Working through a nanobody against a DNA polymerase beta-like N-terminal domain, one round at a time

The target is the DNA polymerase beta-like N-terminal domain-containing protein from a Planctomycetota bacterium.

Target sequence: MDNRTIAYRLLEVAHSLEAEHASLYRIQAYRRAAQTVLGLDQPVEAIVALSGRKTLKELPGIGPKLSVKIEKLVRTGEIATLVVGG

Starting nanobody, numbered sequentially from its first residue: QVQLVETGGGSVQAGDSLTLSCAASERSFGFNLIGWYRQVPGKEREPVAALLSEYGITNYADSVEGRFTISRDNAKNTMYLRMSSLKPEDTAVYYCAAYPPRYSSPNLLYWGQGTQVTVSS

This is the structural model for those sequences.
Amino acid sequence: MDNRTIAYRLLEVAHSLEAEHASLYRIQAYRRAAQTVLGLDQPVEAIVALSGRKTLKELPGIGPKLSVKIEKLVRTGEIATLVVGG
Amino acid sequence: QVQLVETGGGSVQAGDSLTLSCAASERSFGFNLIGWYRQVPGKEREPVAALLSEYGITNYADSVEGRFTISRDNAKNTMYLRMSSLKPEDTAVYYCAAYPPRYSSPNLLYWGQGTQVTVSS
């Protein structure tokens, strides 16, 4: 999964959170993470393969919770259901 | 095709220090996402240290945190693993690994040939 696809998925979650009136903090977290992913010279998939989420969680805008979600997205193709439909 | 070459391995006593080096065969190979792995016979390679140079992010396995330091010298196109306070359980073959900077599949991970580190008690 390339970085553009990962960023798009993060922005989809941000859009869903906005539609359900989640906090701006949560919405901005996904938007900032997408910006960071798009700005990387390295594929997130490569970072996950080399160091797992240890490196991810230190990237700007990617904390411990989002690092788990991004790692899972890269490994499985699924982002945790924060849910659309809700 | 890029080749990675590890040097600096050897036999030492517990408590000693050792520095491993990894050089790329091509100067244009930028060490941006780099790591060290180790393998004990009969087990899978395990990560030891990683560096994402574009953000200066380092991370380490819990078993080596505070004792090992990964670094890079851009001028020499070389990366290093400085190991201090070595323990017998650090005995393994150590491999350097690197991804090219961009447009690469994750399966294009380049590996070195390995260098043996033996720590006697």

Every structure and every outcome below was computed, not measured, so read each effect on binding as a prediction that rests on modelled complexes.

Round 1 combined L52P, in CDR2, with S104A, in CDR3, and the pair was computed to be strongly unfavorable. In the baseline, the binder's L52 rested against the target's T55, while S104 had no lasting contact. With both mutations in place, the modelling no longer gave a trustworthy way for the two proteins to dock, so there are no new contacts to compare. Proline is rigid and offers less greasy surface than leucine, which may be part of the reason, but the two changes were never separated. The starting design remained the baseline.

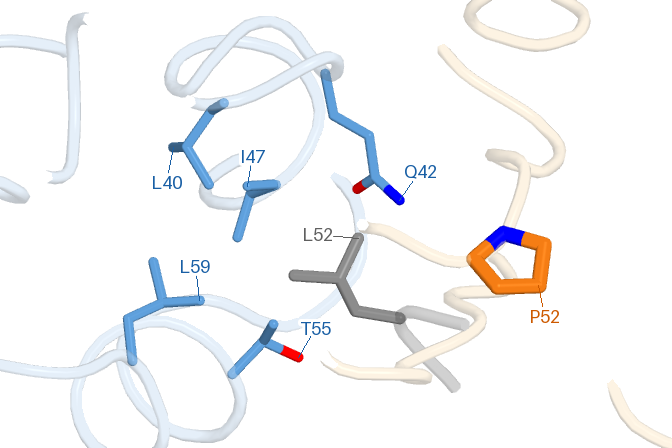
L52P in close-up, with the old side chain in gray, the new one in orange and target residues L40, Q42, I47, T55 and L59 in blue. Only one of the repeated predictions is pictured each time, with dashes for its possible hydrogen bonds; the description keeps to bonds found in a majority of the models.

Round 2 tried L33V in CDR1 together with P106N in CDR3. This too was computed to be strongly unfavorable, again with no reliable docked arrangement. L33 had been the binder's broadest greasy contact, lying against Q42, A46, I47 and L50 of the target, whereas P106 touched nothing consistently. Valine is also hydrophobic but smaller, so it probably fills that site less well. The baseline did not change.

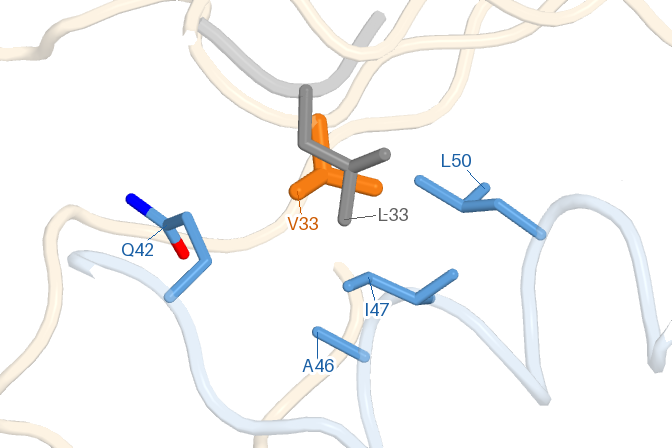
L33V in close-up, with target residues Q42, A46, I47 and L50.

In round 3 the mutations were A50G/T58Q, both in CDR2, and the result was computed to be unfavorable, though less severely. Neither position changed its own contacts: residue 50 still only grazed the target's L50 and S51, and residue 58 still reached nothing. The differences were elsewhere. The side chain of the binder's Y37 lost its hydrogen bond to the backbone of L50, and the backbones of Y60 and P100 lost theirs to K54 and Q42. New contacts from L52 to I47 and from L109 to L50 apparently did not make up for those three bonds. The baseline stayed put.

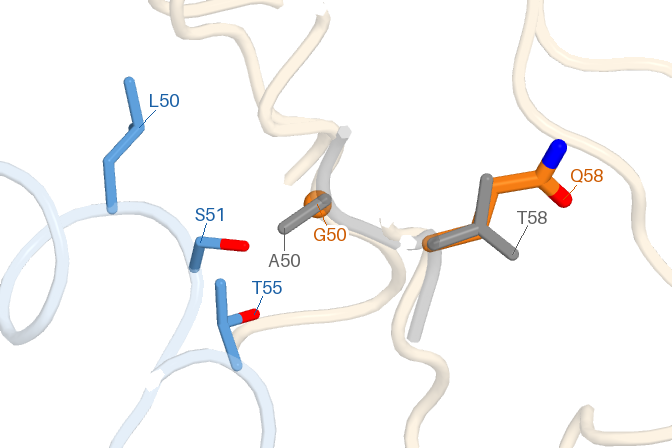
A50G/T58Q in close-up, with target residues L50, S51 and T55.

Round 4 paired Y55F in CDR2 with R102L in CDR3, and was computed to be neutral. F55 kept all of Y55's contacts, with L40, L59 and P60 of the target, which suggests the aromatic ring matters more there than the hydroxyl. R102 had rested on D41. L102 touched D41, Q42 and P43 and added a backbone-to-backbone hydrogen bond with D41, but it gave up a positive charge beside an acidic residue, so gain and loss may have cancelled. With no improvement, neither mutation was carried forward.

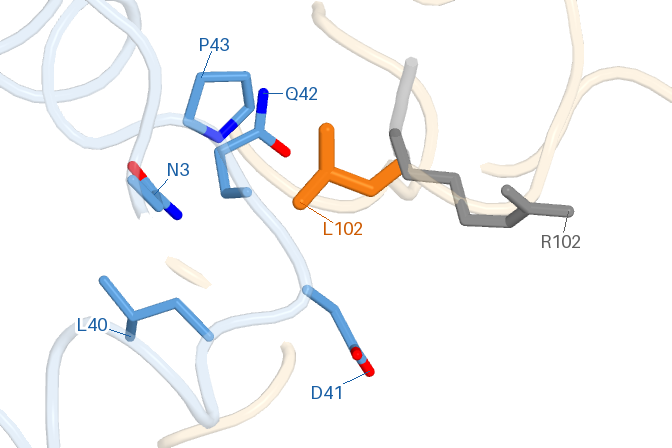
R102L in close-up, with target residues N3, L40, D41, Q42 and P43.

Round 5 introduced F31L in CDR1 and E54Q in CDR2, and was computed to be strongly favorable. Position 31 had no steady contact before or after. At position 54, the glutamate had bonded to the backbone of the target's D41 while its own negative charge sat close to D41's. Glutamine kept that bond, added one to the backbone of G39, and also lay against L40. Removing a like-charge clash while keeping the hydrogen bonding is the likeliest explanation, though F31L was not tested apart from it. Both mutations joined the baseline.

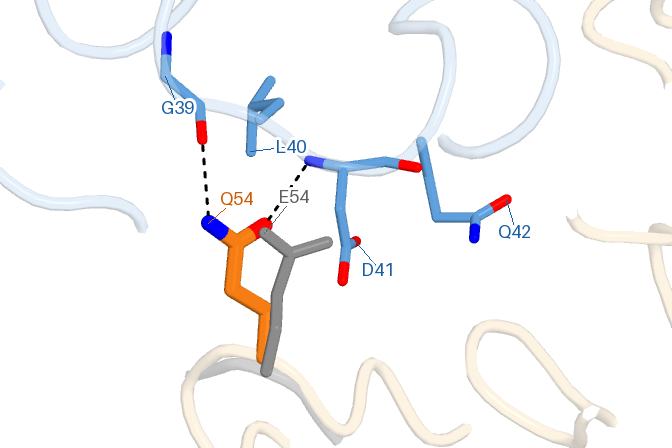
E54Q in close-up, with target residues G39, L40, D41 and Q42.

Round 6 put G35R (CDR1), Y55F (CDR2) and P106E (CDR3) onto the new baseline, and was computed to be strongly unfavorable. R35 gained a hydrogen bond to the backbone of L50 and lay against that residue, but the binder's Y37 lost its packing there. F55 held L59 and P60 and reached L40 as well. E106 lost the contact P106 had made with the target's E45, as might be expected of two negative charges. Y55F had already been part of a neutral pair, so suspicion falls more on the other two, without deciding between them. The round 5 design was kept.

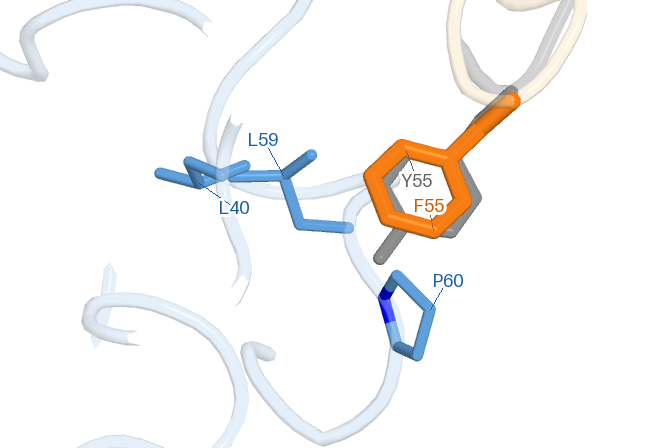
Y55F in close-up, with target residues L40, L59 and P60.

Round 7 tested I57T in CDR2 with S104L in CDR3, a pair computed to be unfavorable. I57 had covered T55, E58 and L59 of the target. T57 still met T55 and E58 but no longer L59, and being smaller and more polar it probably suits that greasy neighbor less. S104 had only brushed P43, and L104 did not hold even that. The baseline was unchanged.

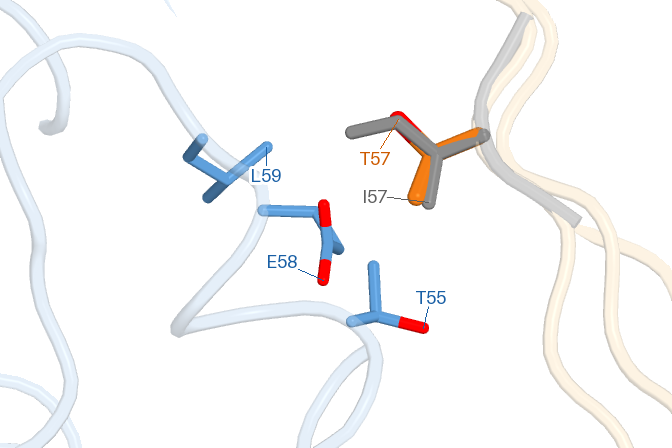
I57T in close-up, with target residues T55, E58 and L59.

Round 8 brought L52E/I57K in CDR2 and S104T in CDR3, and was computed to be strongly unfavorable. L52 had covered Q42 and T55, while E52 touched L40 instead. K57 kept only E58, an oppositely charged partner, and lost T55 and L59. The whole binder shifted, and L33 came away from Q42, A46 and I47. New contacts, including a hydrogen bond from N32's side chain to the backbone of D41, did not rescue it. Putting charge where two greasy side chains had been is a plausible cause. The baseline held.

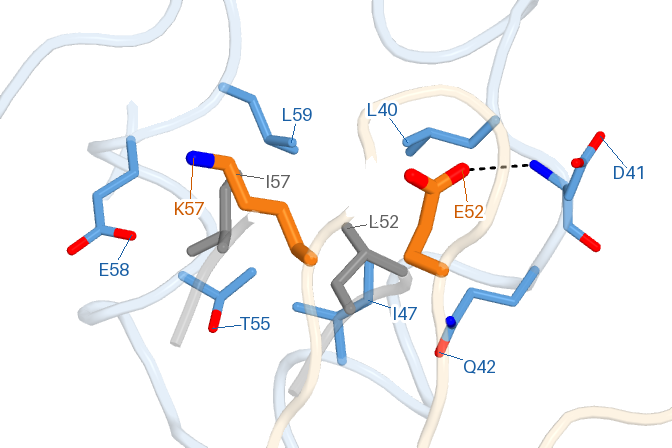
L52E/I57K in close-up, with target residues L40, D41, Q42, I47, T55, E58 and L59.

Round 9 combined Y55K in CDR2 with L109Y in CDR3, and was computed to be unfavorable. K55 merely grazed L40 and L59, where Y55 had rested firmly on L59 and P60. Y109, by contrast, looked busier than L109: it hydrogen-bonded to the backbone of A46 and lay against A46 and L50. The added contacts therefore do not explain the result, and the weaker hold at position 55 is only a candidate. Neither mutation was kept.

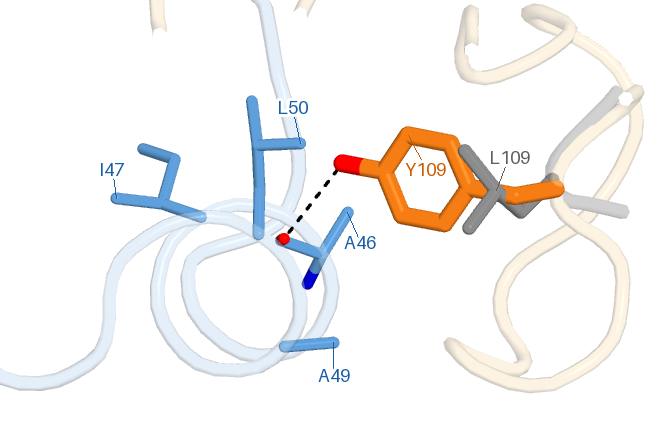
L109Y in close-up, with target residues A46, I47, A49 and L50.

In round 10, L33R in CDR1 and I57V in CDR2 were computed to be strongly unfavorable together, and no dependable docked arrangement emerged. L33 had been sitting against A46, I47 and L50, a hydrophobic group where arginine's positive charge would be poorly matched. Valine at 57 is a much milder change, but its share cannot be read from this pair. The baseline stood.

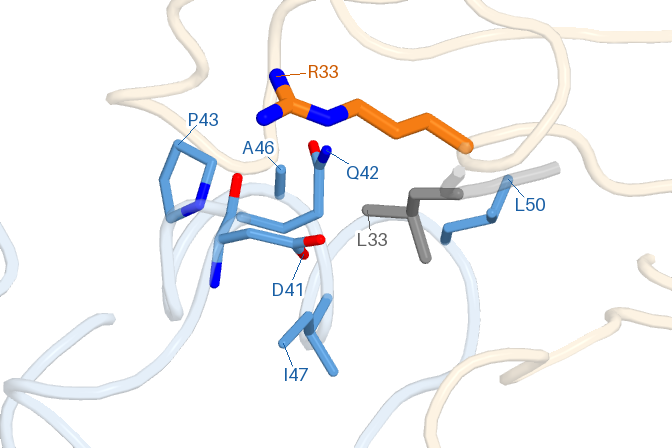
L33R in close-up, laid onto the earlier design's pose, with target residues D41, Q42, P43, A46, I47 and L50.

Round 11 made A50L/I57R, both in CDR2, and was computed to be strongly unfavorable. On paper the contacts looked attractive: L50 of the binder now lay against A46 and L50 of the target, and R57 formed a salt bridge with E58. Yet the nanobody docked differently, and R57 no longer covered T55 or L59. The larger side chain at position 50 may have forced that move. The baseline was retained.

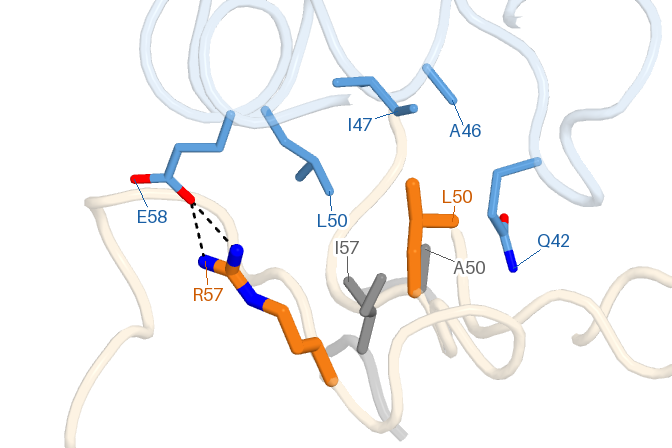
I57R/A50L in close-up, with the old binder laid onto the new pose and target residues Q42, A46, I47, L50 and E58.

Round 12 returned to Y55K, this time with S104G in CDR3, and was computed to be neutral. K55 again only skimmed L40 and L59, and G104 lost the slight touch on P43. Meanwhile Y99 picked up P43, and L109 settled against A49 and L50, which may have offset the loss. Since Y55K was tolerated here, L109Y becomes the stronger suspect for round 9, although the different partners leave that open. The baseline did not move.

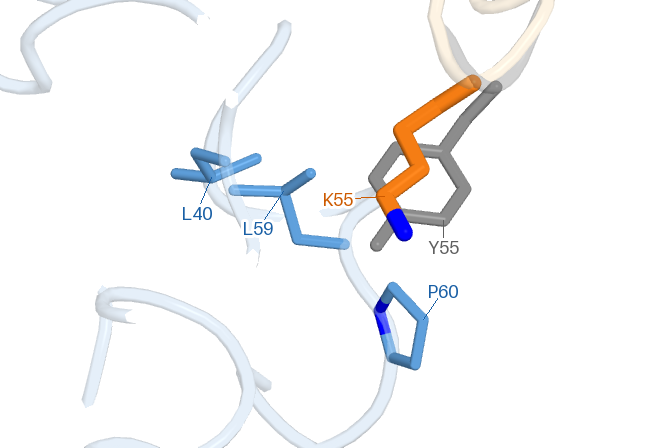
Y55K in close-up, with target residues L40, L59 and P60.

Round 13 paired L33F in CDR1 with A97S in CDR3, and was computed to be strongly unfavorable. The contacts do not show why: F33 met the same Q42, A46, I47 and L50 as leucine had, and residue 97 grazed L50 either way. Phenylalanine's greater bulk may fit poorly, but that is a guess. The baseline remained.

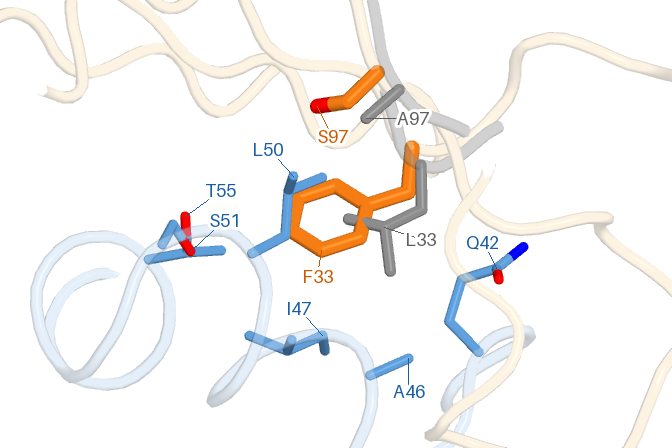
L33F/A97S in close-up, with target residues Q42, A46, I47, L50, S51 and T55.

Round 14 changed G35Y in CDR1 and Y55V/I57Y in CDR2. The trio was computed to be strongly unfavorable, and the binder found no convincing place on the target. Before, G35 had only skimmed L50, Y55 had covered L59 and P60, and I57 had covered T55, E58 and L59. Three changes of size at once could well upset the fit, but nothing here says which mattered most. The baseline carried on.

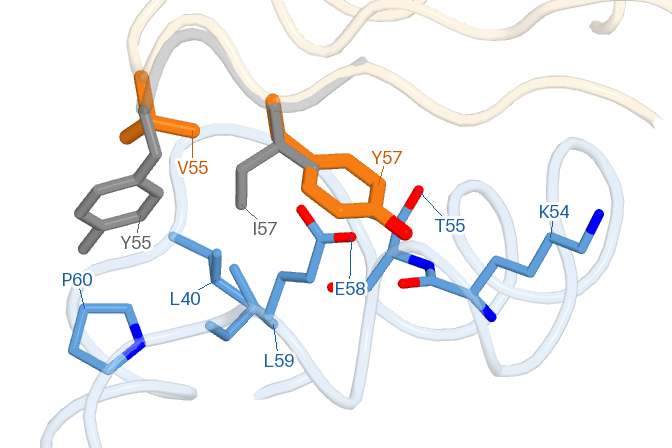
I57Y/Y55V in close-up, laid onto the earlier design's pose, with target residues K54, L40, T55, E58, L59 and P60.

Round 15 made S28T and N32D in CDR1 and S105P in CDR3, and was computed to be favorable. Positions 28 and 105 had no steady contact before or after, and D32 only grazed Q42, where N32 had grazed both D41 and Q42. The one clear gain was indirect, with Y99 now resting on P43. That is thin evidence, so the cause stays unresolved. All three mutations entered the baseline.

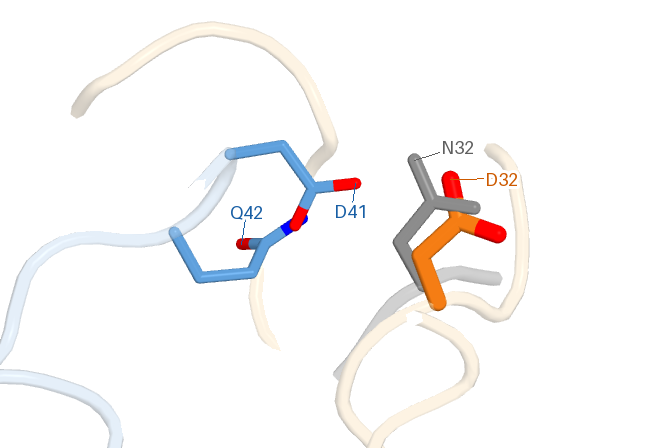
N32D in close-up, with target residues D41 and Q42.

Round 16 added P100D/N107E, both in CDR3, and was computed to be favorable. Neither position had a steady contact with the target in either version, so the contacts offer no explanation. Both mutations were carried forward.

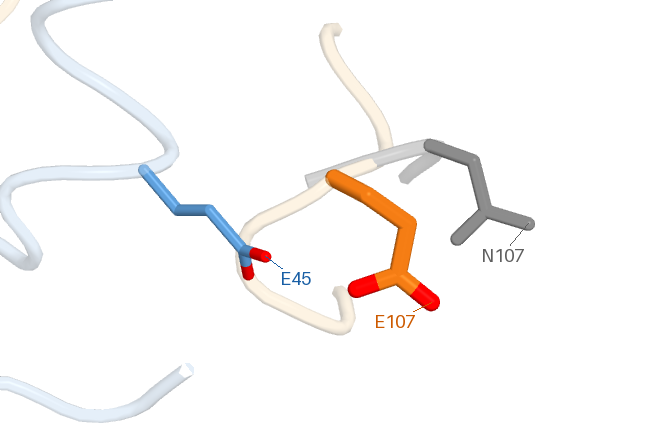
N107E in close-up, with target residue E45.

Round 17 tried L33F again, now with P106I in CDR3, and was computed to be strongly unfavorable. F33 kept Q42, I47 and L50 but lost A46, L52 came off Q42, and I106 merely brushed E45. Phenylalanine's different shape again seems a poor substitute for leucine, though P106I was not tested alone. The round 16 design therefore finished as the overall best, computed to be strongly favorable relative to the start.

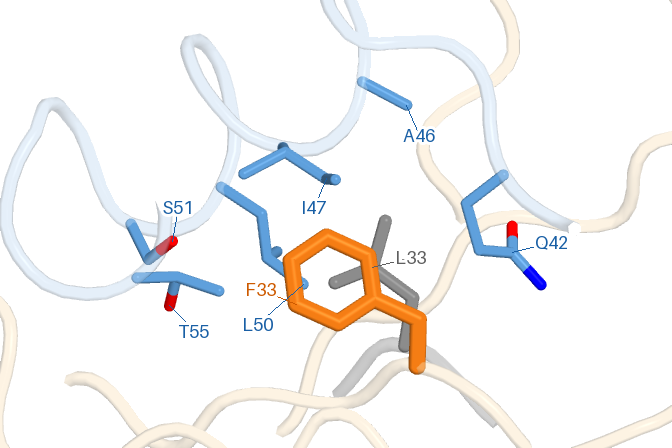
L33F in close-up, with target residues Q42, A46, I47, L50, S51 and T55.

Final nanobody sequence: QVQLVETGGGSVQAGDSLTLSCAASERTFGLDLIGWYRQVPGKEREPVAALLSQYGITNYADSVEGRFTISRDNAKNTMYLRMSSLKPEDTAVYYCAAYDPRYSPPELLYWGQGTQVTVSS

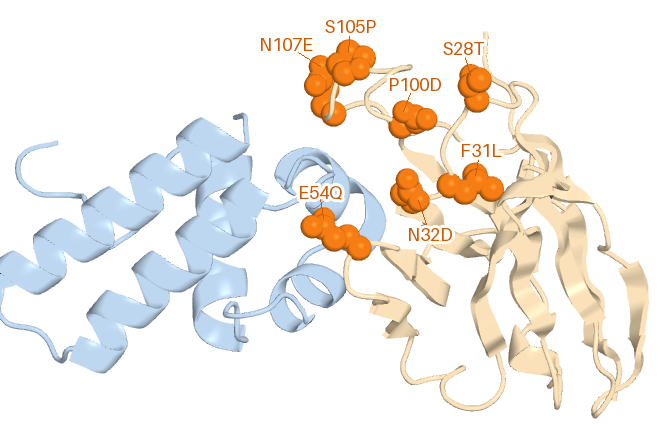
The whole final complex, with the target in pale blue, the binder in pale orange and the side chains that differ from the start as orange spheres.

What the predictions favor for this target is a greasy center with uncharged hydrogen bonding beside it. Keep leucine at 33, against Q42, A46, I47 and L50: every pair containing valine, arginine or phenylalanine there was strongly unfavorable. Keep leucine at 52, since the sets with proline or glutamate did badly, and isoleucine at 57, where threonine, lysine, valine, arginine and tyrosine all appeared in losing sets. A charge partner in E58 did not rescue lysine or arginine. None of these was tested alone, so the pattern is stronger than any single case.

Next to D41, favor a neutral side chain that can still hydrogen-bond, as glutamine does at 54. Position 55 is more forgiving: phenylalanine and lysine each appeared in a neutral pair, although an aromatic ring makes the fuller contact with L59 and P60. Leave 35 and 50 small, because the sets that enlarged them lost badly, and even glycine at 50 came in an unfavorable pair. Keep Y37, N59 and Y60, whose hydrogen bonds to L50, T55 and K54 are present in the final model, and let Y99 and L109 cover P43, A46, A49 and L50. Finally, changes away from the contacts can still matter: rounds 15 and 16 were favorable for reasons the interface does not reveal, so treat those mutations as useful leads, not as rules.